An arginine on a helix of the energy transducer TonB from Parashewanella hymeniacidonis marks this binding site: the starting nanobody meets it with a glutamate, a phenylalanine and a valine. Elsewhere the nanobody touches a target loop and a second helix, and its CDR3 pairs backbone to backbone with a target strand. All structures and binding outcomes here come from prediction, and none from measurement.

Target sequence: MPINAAGKFNQYWITEKDQQNTILTLKQRNLLQKHSVKVVATYLVDSNGNVYDVKITESNGEGLFAEKVKLSLQRRVYKPAKTNPNRQPVYNRSQAEFAINKK

Starting nanobody, numbered sequentially along the chain: QVQLQESGGGLVQPGGSLRLSCAASGRISSNYNMSWFRQAPGKEREFVAVASWGGGKTFYADSVQGRFTVSRDDAKNTVYLQMNSLKPEDTAVYYCAIEDFPSSLNLNIYWGQGTQVTVSA

Co-folded model of the target and the binder:
Amino acid sequence: MPINAAGKFNQYWITEKDQQNTILTLKQRNLLQKHSVKVVATYLVDSNGNVYDVKITESNGEGLFAEKVKLSLQRRVYKPAKTNPNRQPVYNRSQAEFAINKK
Amino acid sequence: QVQLQESGGGLVQPGGSLRLSCAASGRISSNYNMSWFRQAPGKEREFVAVASWGGGKTFYADSVQGRFTVSRDDAKNTVYLQMNSLKPEDTAVYYCAIEDFPSSLNLNIYWGQGTQVTVSA
């Protein structure tokens, strides 16, 4: 039975594989000229450390970053933390951020 | 902290050429794109060109396609912009940028201070 991580996700699962995609479309770059983009997603990490049921719950990205965030999460693999020997499945909420840094 | 230094701007006549350079230093992730933007007075900053990580793919704004060429020297962490067939509408401050991906869910964009390009008769 999955439980809600409740801000304690790293006590259950640690990132093992994080496949990066550095491609940005012109529309994504143009939006980032105006403001930083934040995308909130919820998802399940199962007992094997795989990600399922990814849902975008918040975004100021005008839909331009939703697919990128979904694919990034779906491609992640987690391993159990030392504090999670029983491989407890959890629901988690993450915020992806595409930020403009000023000098 | 990432630091960028642009150079190579100046005054040139229409039809002329300039080559911009931008050297990056400081702590950068292993995967990053190097890009050029420009901003004319009273206008929003606009994308010009990008040299992507991992195979050297390049992309250009329609307004500069065929006239500008972006390239990078990864050993020097330096990006170049060769600008040919310059037009008065290319007049702008040109900024280089690092598009740094610390993870699949995060992007940080670092900006240089800019170099002025002026195209006038």

The arginine is target R29, and its binder partners are E99, F47 and V50. Binder L105, L107 and I109 run alongside target residues E97 to N101. Every swap is made in the binder, and each mutant is compared with the working design, the best so far.

The first mutant carries N31→H in CDR1 and S103→T in CDR3. N31 only grazes target Q20 and T22, as S103 does target D18, Q20 and R76. This binder is predicted to bind more strongly than the start, and it becomes the working design. H31 rests against target Q20 and hydrogen bonds to it, while T103 stays peripheral. The histidine ring is the likelier source of the gain, though the swaps are not tested apart.

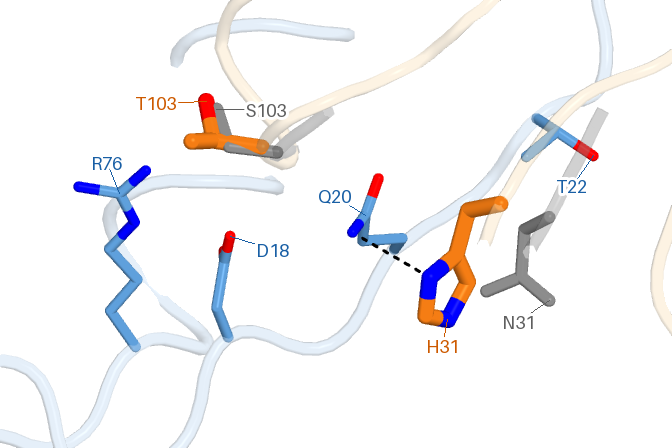
N31→H and S103→T, with old side chains in gray, new ones in orange, and target D18, Q20, T22 and R76 in blue. In every panel, a dashed line is a polar contact in that particular model; the text follows the consensus of the predictions, so the two can differ.

N108→R and I109→Y alter the paired stretch of CDR3. N108 brushes target A99, while I109 lies against target L32 and I100 and shares backbone hydrogen bonds with A99 and N101. Predicted binding increases, and both swaps are kept. Y109 holds on to target A99, I100 and N101 but leaves L32, and R108 makes little contact. Binder W111 gains a hydrogen bond to the backbone of target I100, so the benefit may come from how this segment settles along the strand.

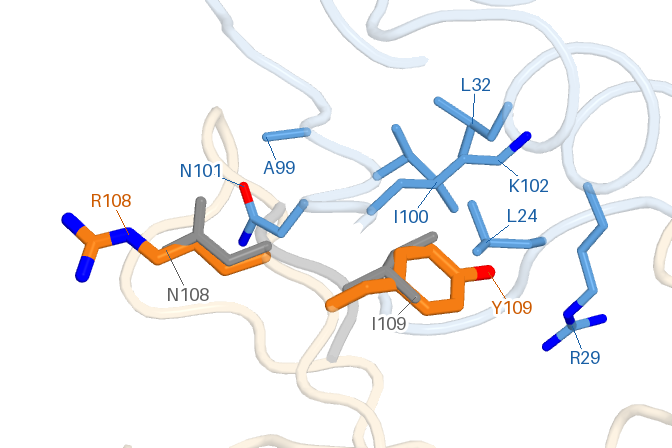
I109→Y and N108→R near target L32, A99, I100 and N101.

F101→L and L107→T change CDR3 residues that both touch target L24. F101 also contacts target T22 and bonds through its backbone to Q20, and L107 covers target F98 while pairing with E97 and A99. The computed outcome is a steep decline, and the working design stands. The mutant cannot be placed reliably on the target. Shrinking both side chains, and making one polar, plausibly strips the cover from target L24.

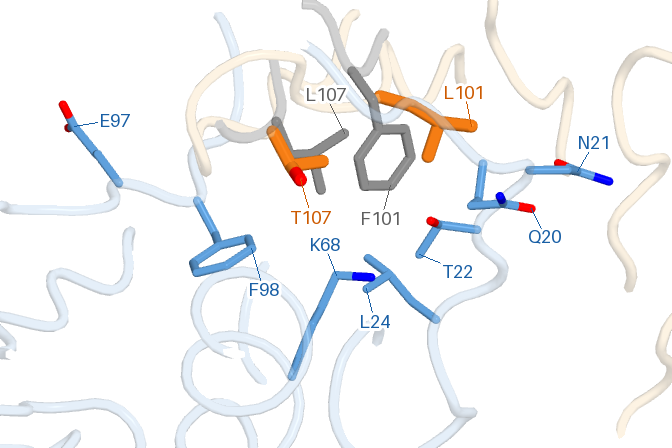
L107→T and F101→L near target T22, L24 and F98.

Next come L105→F and N106→Y. L105 sits among target V69, L73, R76 and A96 and pairs with the backbone of E97, which N106 hardly reaches. This mutant is expected to bind more weakly than the working design and is dropped. F105 trades target V69 for S94, and Y106 leans on E97. Binder S104 gains a bond to target R76, but the backbone bonds from binder F101 to target Q20 and binder S104 to target S72 disappear. The added bulk may nudge CDR3 out of place.

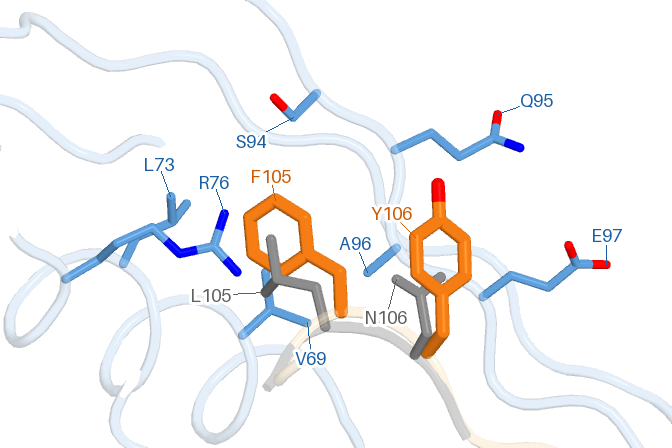
L105→F and N106→Y among target V69, L73, R76, S94 and E97.

N106→S is then paired with L107→M. N106 is marginal beside target E97, whereas L107 presses on target L24 and F98. Modelled binding rises, making this the new working design. S106 remains marginal, and M107 keeps F98 and the strand pairing but gives up L24. Binder P102 takes over from F101 the backbone bond to target Q20, S104 bonds to target R76, Y109 reaches target L32, and L105 loses target V69. A flexible methionine beside a small serine may let the whole loop seat better.

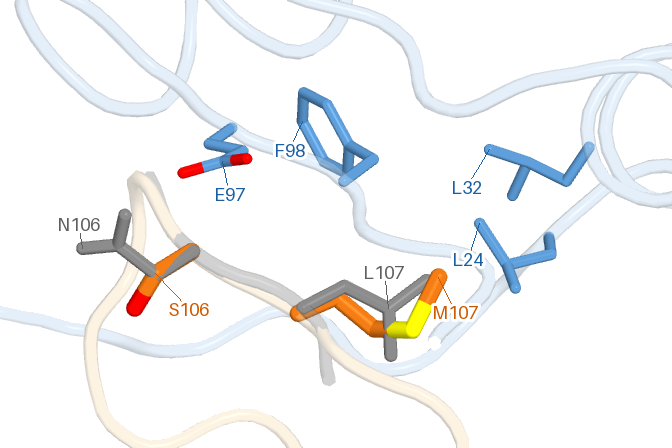
L107→M and N106→S beside target L24, L32, E97 and F98.

Another mutant combines F101→L with S106→A. F101 now lies across target Q20, T22 and L24, and S106 skims target E97. The result is a large drop in predicted binding, so neither swap is adopted. No dependable pose emerges. Since S106 has so little contact to lose, suspicion falls on the leucine, which probably cannot span the target loop as a flat ring does.

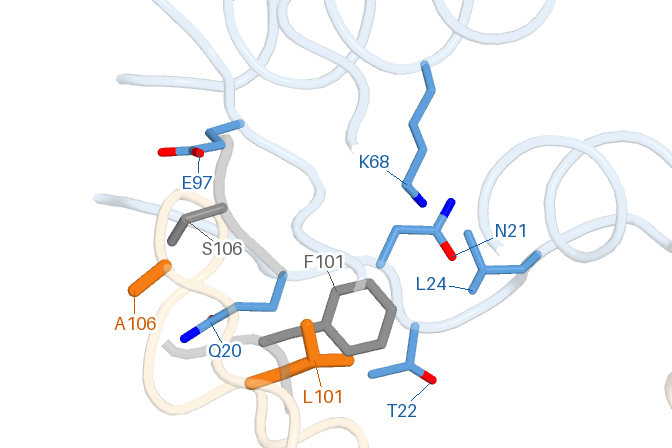
F101→L and S106→A, laid onto the earlier design's pose, with target Q20, T22, L24 and E97.

F101→L is also tried with Y109→R. F101 covers the target loop, while Y109 touches target L32 and I100 and bonds through its backbone to A99 and N101. This binder is predicted to bind far more weakly and is set aside. Its placement is too uncertain to read contacts from. Arginine would bring charge to a nonpolar patch, but losing F101 could be enough to explain the result.

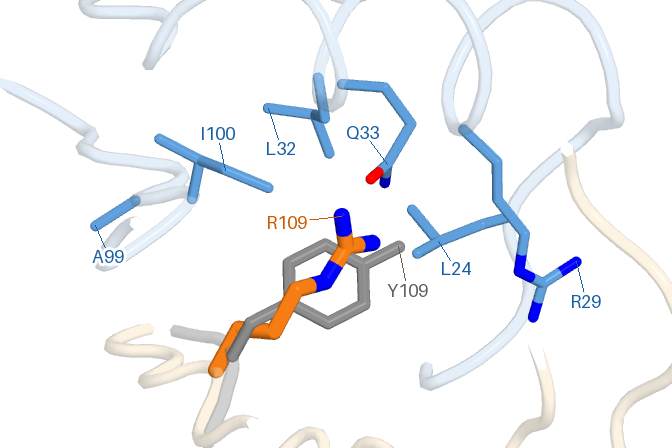
Y109→R, laid onto the earlier design's pose, near target R29, L32 and I100.

V50→Y in CDR2 comes with Y109→F. V50 rests on target R29, and Y109 on target L32 and I100. Computed binding falls sharply, leaving the working design unchanged. The prediction settles on no trustworthy complex. Phenylalanine removes only a hydroxyl, so the likelier cause is a bulky tyrosine crowding the arginine at the spot where valine fits.

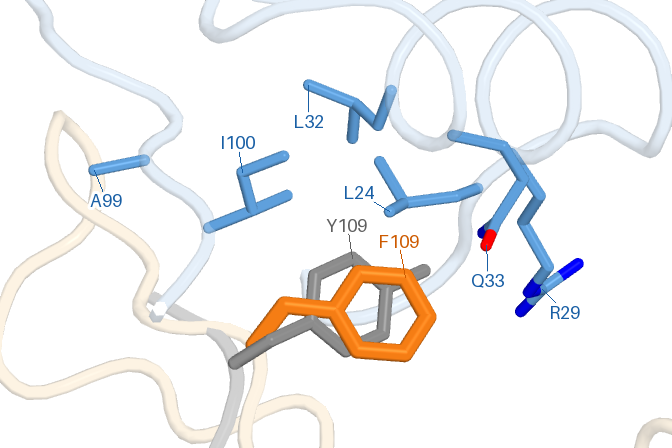
Y109→F near target L32, Q33, A99 and I100.

H31→S and V50→Q replace the residues lying against target Q20 and R29, respectively. The predicted outcome is a severe decline, and the mutant is discarded. Again there is no reliable pose. Taken with the tyrosine mutant, this suggests that binder position 50 needs a compact nonpolar side chain, although losing the histidine may contribute.

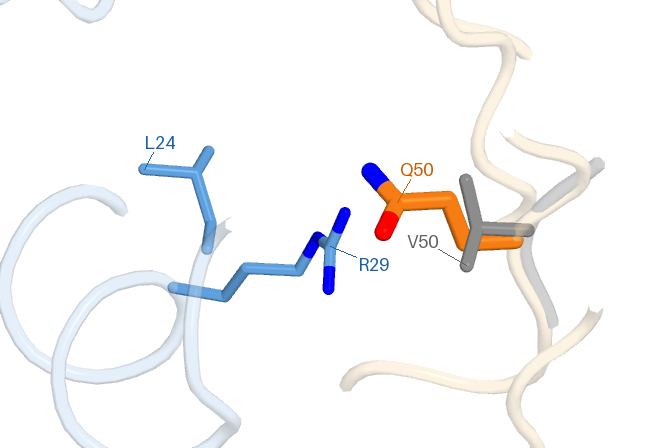
V50→Q, laid onto the earlier design's pose, beside target L24 and R29.

P102→M and S106→Q return to CDR3. The backbone of P102 hydrogen bonds to target Q20, and S106 lies at the fringe of target E97. This binder is modelled as weaker than the working design and is not kept. Q106 finds a hydrogen bond to the backbone of target Q95, but M102 loses the Q20 bond, and binder W111 comes away from target Q33. Proline's rigidity may help hold the loop in shape.

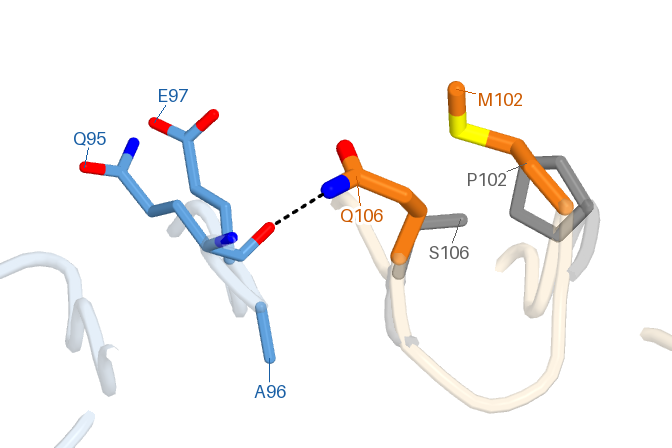
S106→Q and P102→M with target Q95, A96 and E97.

F59→D accompanies P102→F. F59, in CDR2, has no lasting contact with the target, while P102 has its bond to target Q20. Predicted binding decreases, and the working design stays. D59 is no more engaged than F59, and F102 merely brushes Q20. The lost bond again points to the proline, though an indirect effect of the aspartate cannot be excluded.

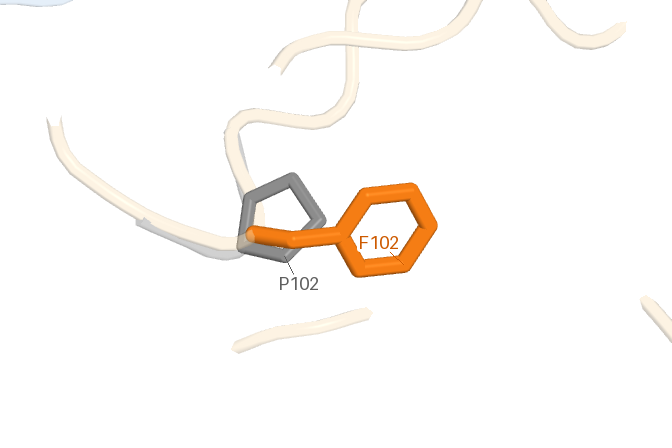
P102→F, with no target residue close enough to be drawn.

P102→R and R108→T change that same proline and an arginine in light contact with target A99 and N101. The computed outcome is a large decline, and both swaps are left behind. R102 loses the bond to target Q20, T108 stays peripheral, and binder S104 now rests on Q20. A looser loop is plausible, but the contacts do not explain the size of the fall.

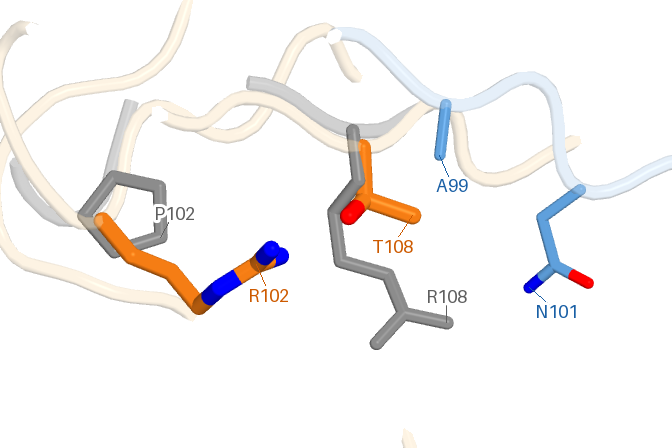
R108→T and P102→R with target A99 and N101.

W53→K in CDR2 is combined with L105→F. W53 lies on target T22, and L105 nestles among target L73, R76 and A96. This mutant is expected to bind less strongly and is not retained. K53 makes no steady contact, and binder N33 loses a hydrogen bond to T22. F105 leaves target R76 while adding V69, S94 and Q95. Uncovering T22 may be the cost, or the ring may suit this pocket less well than leucine despite its wider reach.

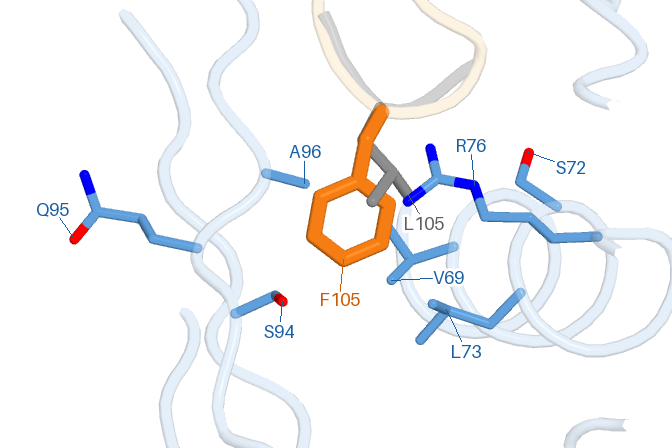
L105→F among target V69, L73, R76, S94, Q95 and A96.

T103→E and S106→M alter lightly engaged positions, with T103 near target D18, Q20 and R76 and S106 near target E97. Modelled binding goes down, so the working design holds. E103 forms a salt bridge with R76 but also sits close to the negative D18, and M106 adds little. Binder L105 regains target V69, while S104 loses its backbone bond to target S72. Charge repulsion and the lost bond probably outweigh the new bridge.

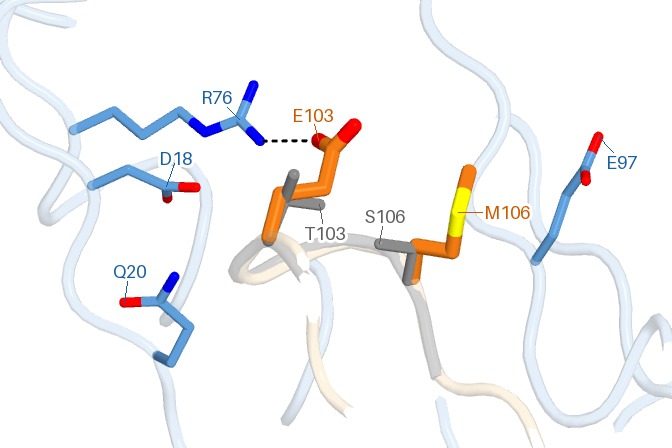
T103→E and S106→M near target D18, Q20, R76 and E97.

N33→R in CDR1 comes with M107→L. N33 hydrogen bonds to target T22, including its backbone, and M107 lies on target F98 within the strand pairing. The outcome is a major loss of predicted binding, and the mutant is dropped. It has no credible pose. Leucine occupies position 107 in earlier designs that dock well, so the long, charged arginine is the likelier problem in a spot suited to a short amide.

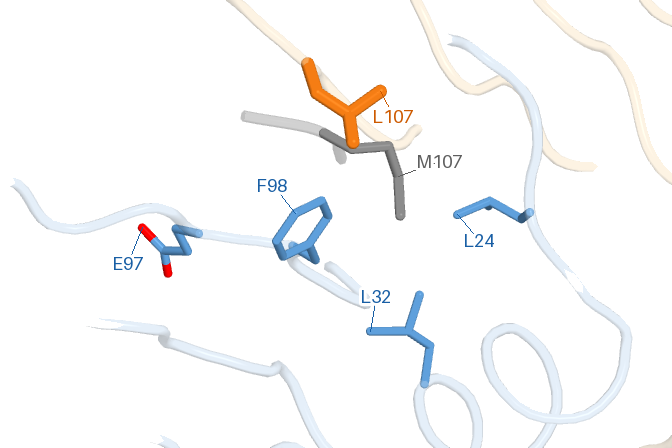
M107→L, laid onto the earlier design's pose, beside target L24, L32, E97 and F98.

H31→S and F101→S both face the target loop, where H31 touches Q20 and F101 spans Q20, T22 and L24. This binder is predicted to bind much more weakly and is not carried forward. Both serines hydrogen bond to target N21, and binder S52 and M107 pick up target I23 and L24, respectively. However, binder N33 loses a bond to target T22, framework R45 loses its bond to target Q33, and Y109 leaves target L32. Small polar groups seem a poor substitute for rings packed on this loop.

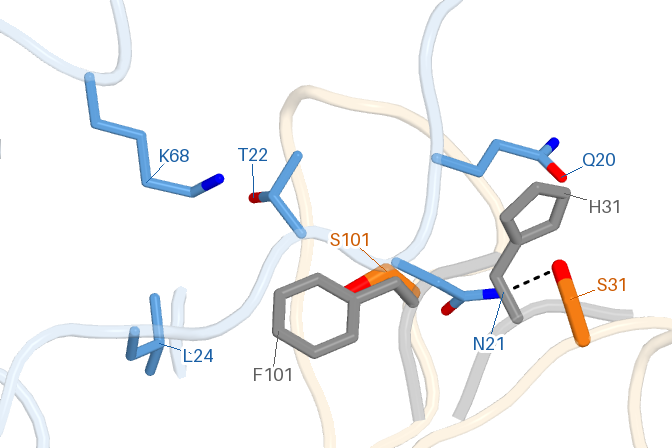
F101→S and H31→S against target Q20, N21, T22 and L24.

E99→Y and Y109→T lie toward opposite ends of CDR3. E99 forms the salt bridge with target R29, and Y109 contacts target L32 and the strand from A99 to N101. Computed binding drops steeply, and neither swap is kept. The nanobody shifts on the target, and neither new residue holds a steady contact. Binder N33 loses a bond to target T22, and R45 and W111 let go of target Q33. Either the salt bridge or the strand contact could be anchoring the pose, and this mutant cannot separate them.

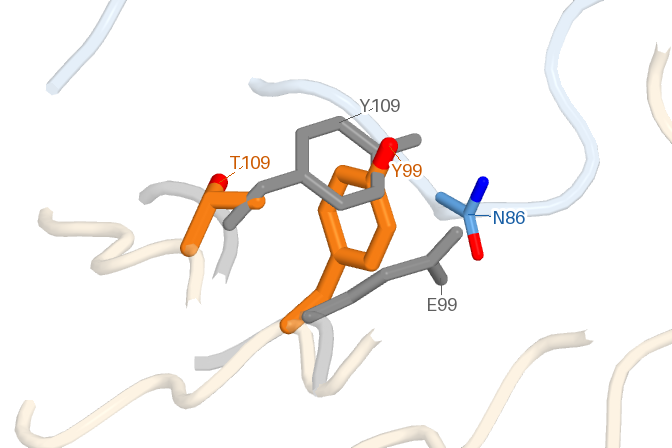
Y109→T and E99→Y, with the old binder laid onto the new pose and target N86 drawn.

F101→I is paired with S104→Y. F101 lies over target Q20, T22 and L24, while S104 hydrogen bonds with target D18, S72 and R76. The modelled outcome is a sharp decline, and the working design remains. No pose is reliable enough to inspect. Tyrosine is probably too large for the serine's polar niche, but the missing ring at position 101 is an equally reasonable explanation.

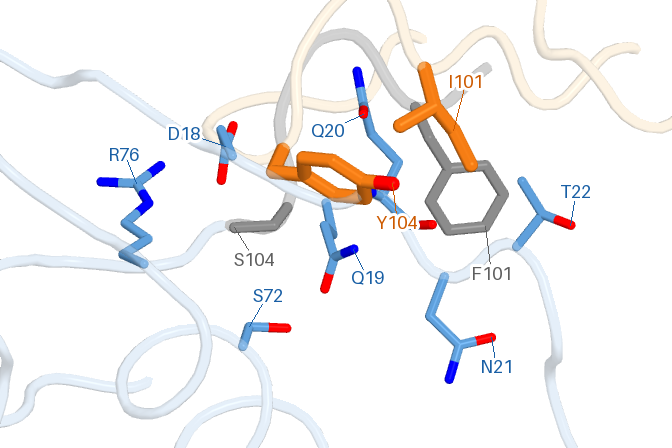
S104→Y and F101→I, laid onto the earlier design's pose, near target D18, Q20, T22, S72 and R76.

F59→D and F101→L combine a position without steady target contact and the ring covering the target loop. This mutant is expected to bind far more weakly and is set aside. L101 only skims target Q20 and T22 and no longer reaches L24, while D59 grazes target I23, L24 and R29. Binder M107 picks up L24, but S104 loses its bond to target R76, and R45 and W111 lose target Q33. This supports the inference that leucine underfills the phenylalanine's place and loosens the wider interface.

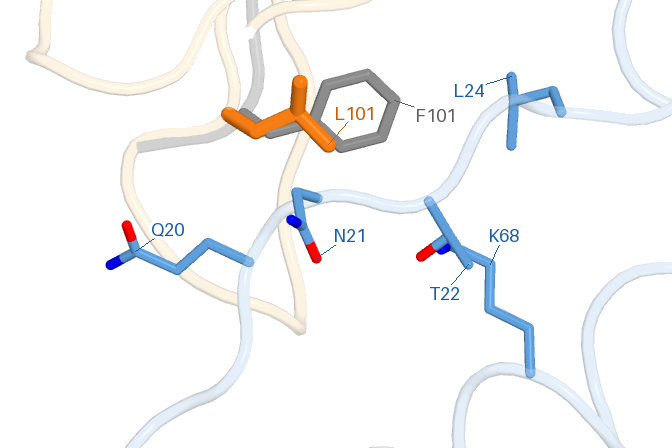
F101→L beside target Q20, N21, T22, L24 and K68.

The best design overall is the fifth mutant, which carries N31→H, S103→T, N106→S, L107→M, N108→R and I109→Y. It is predicted to bind far more strongly than the start, and its interface is modelled with confidence.

Final sequence: QVQLQESGGGLVQPGGSLRLSCAASGRISSHYNMSWFRQAPGKEREFVAVASWGGGKTFYADSVQGRFTVSRDDAKNTVYLQMNSLKPEDTAVYYCAIEDFPTSLSMRYYWGQGTQVTVSA

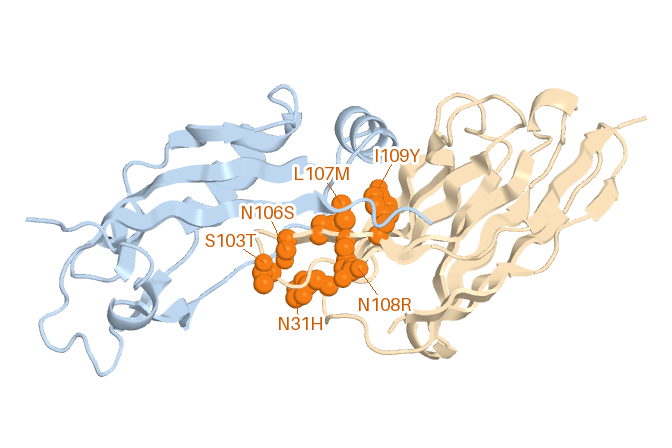
The whole final complex, with the target in pale blue, the binder in pale orange, and side chains that differ from the start as orange spheres.

The predictions favor a binder whose CDR3 pairs with the target strand from E97 to N101 and lays nonpolar side chains alongside it. That means leucine at binder position 105 against target L73, R76 and A96, methionine or leucine at 107 over target F98, and a large side chain such as tyrosine at 109 against target L32 and I100. On the target loop from Q20 to L24, they favor binder F101, since every mutant lacking it fares far worse, supported by H31, N33, W53 and a rigid P102. Target R29 appears best met by an acidic E99 and a compact V50, with F47 alongside, and target D18, S72 and R76 by a small hydrogen-bonding S104. Framework F37, R45 and W111 complete the interface at target Q33.

Because the swaps come in pairs, preferences at single positions remain inferences. With that caution, the predictions disfavor smaller, nonaromatic residues at binder position 101, larger ones at 33, 50, 104 and 105, replacing the proline at 102, and a negative charge at 103 beside target D18. They also give no reason to enlarge position 106. Against this target, they favor preserving the existing packing and backbone bonds over adding an isolated hydrogen bond or salt bridge.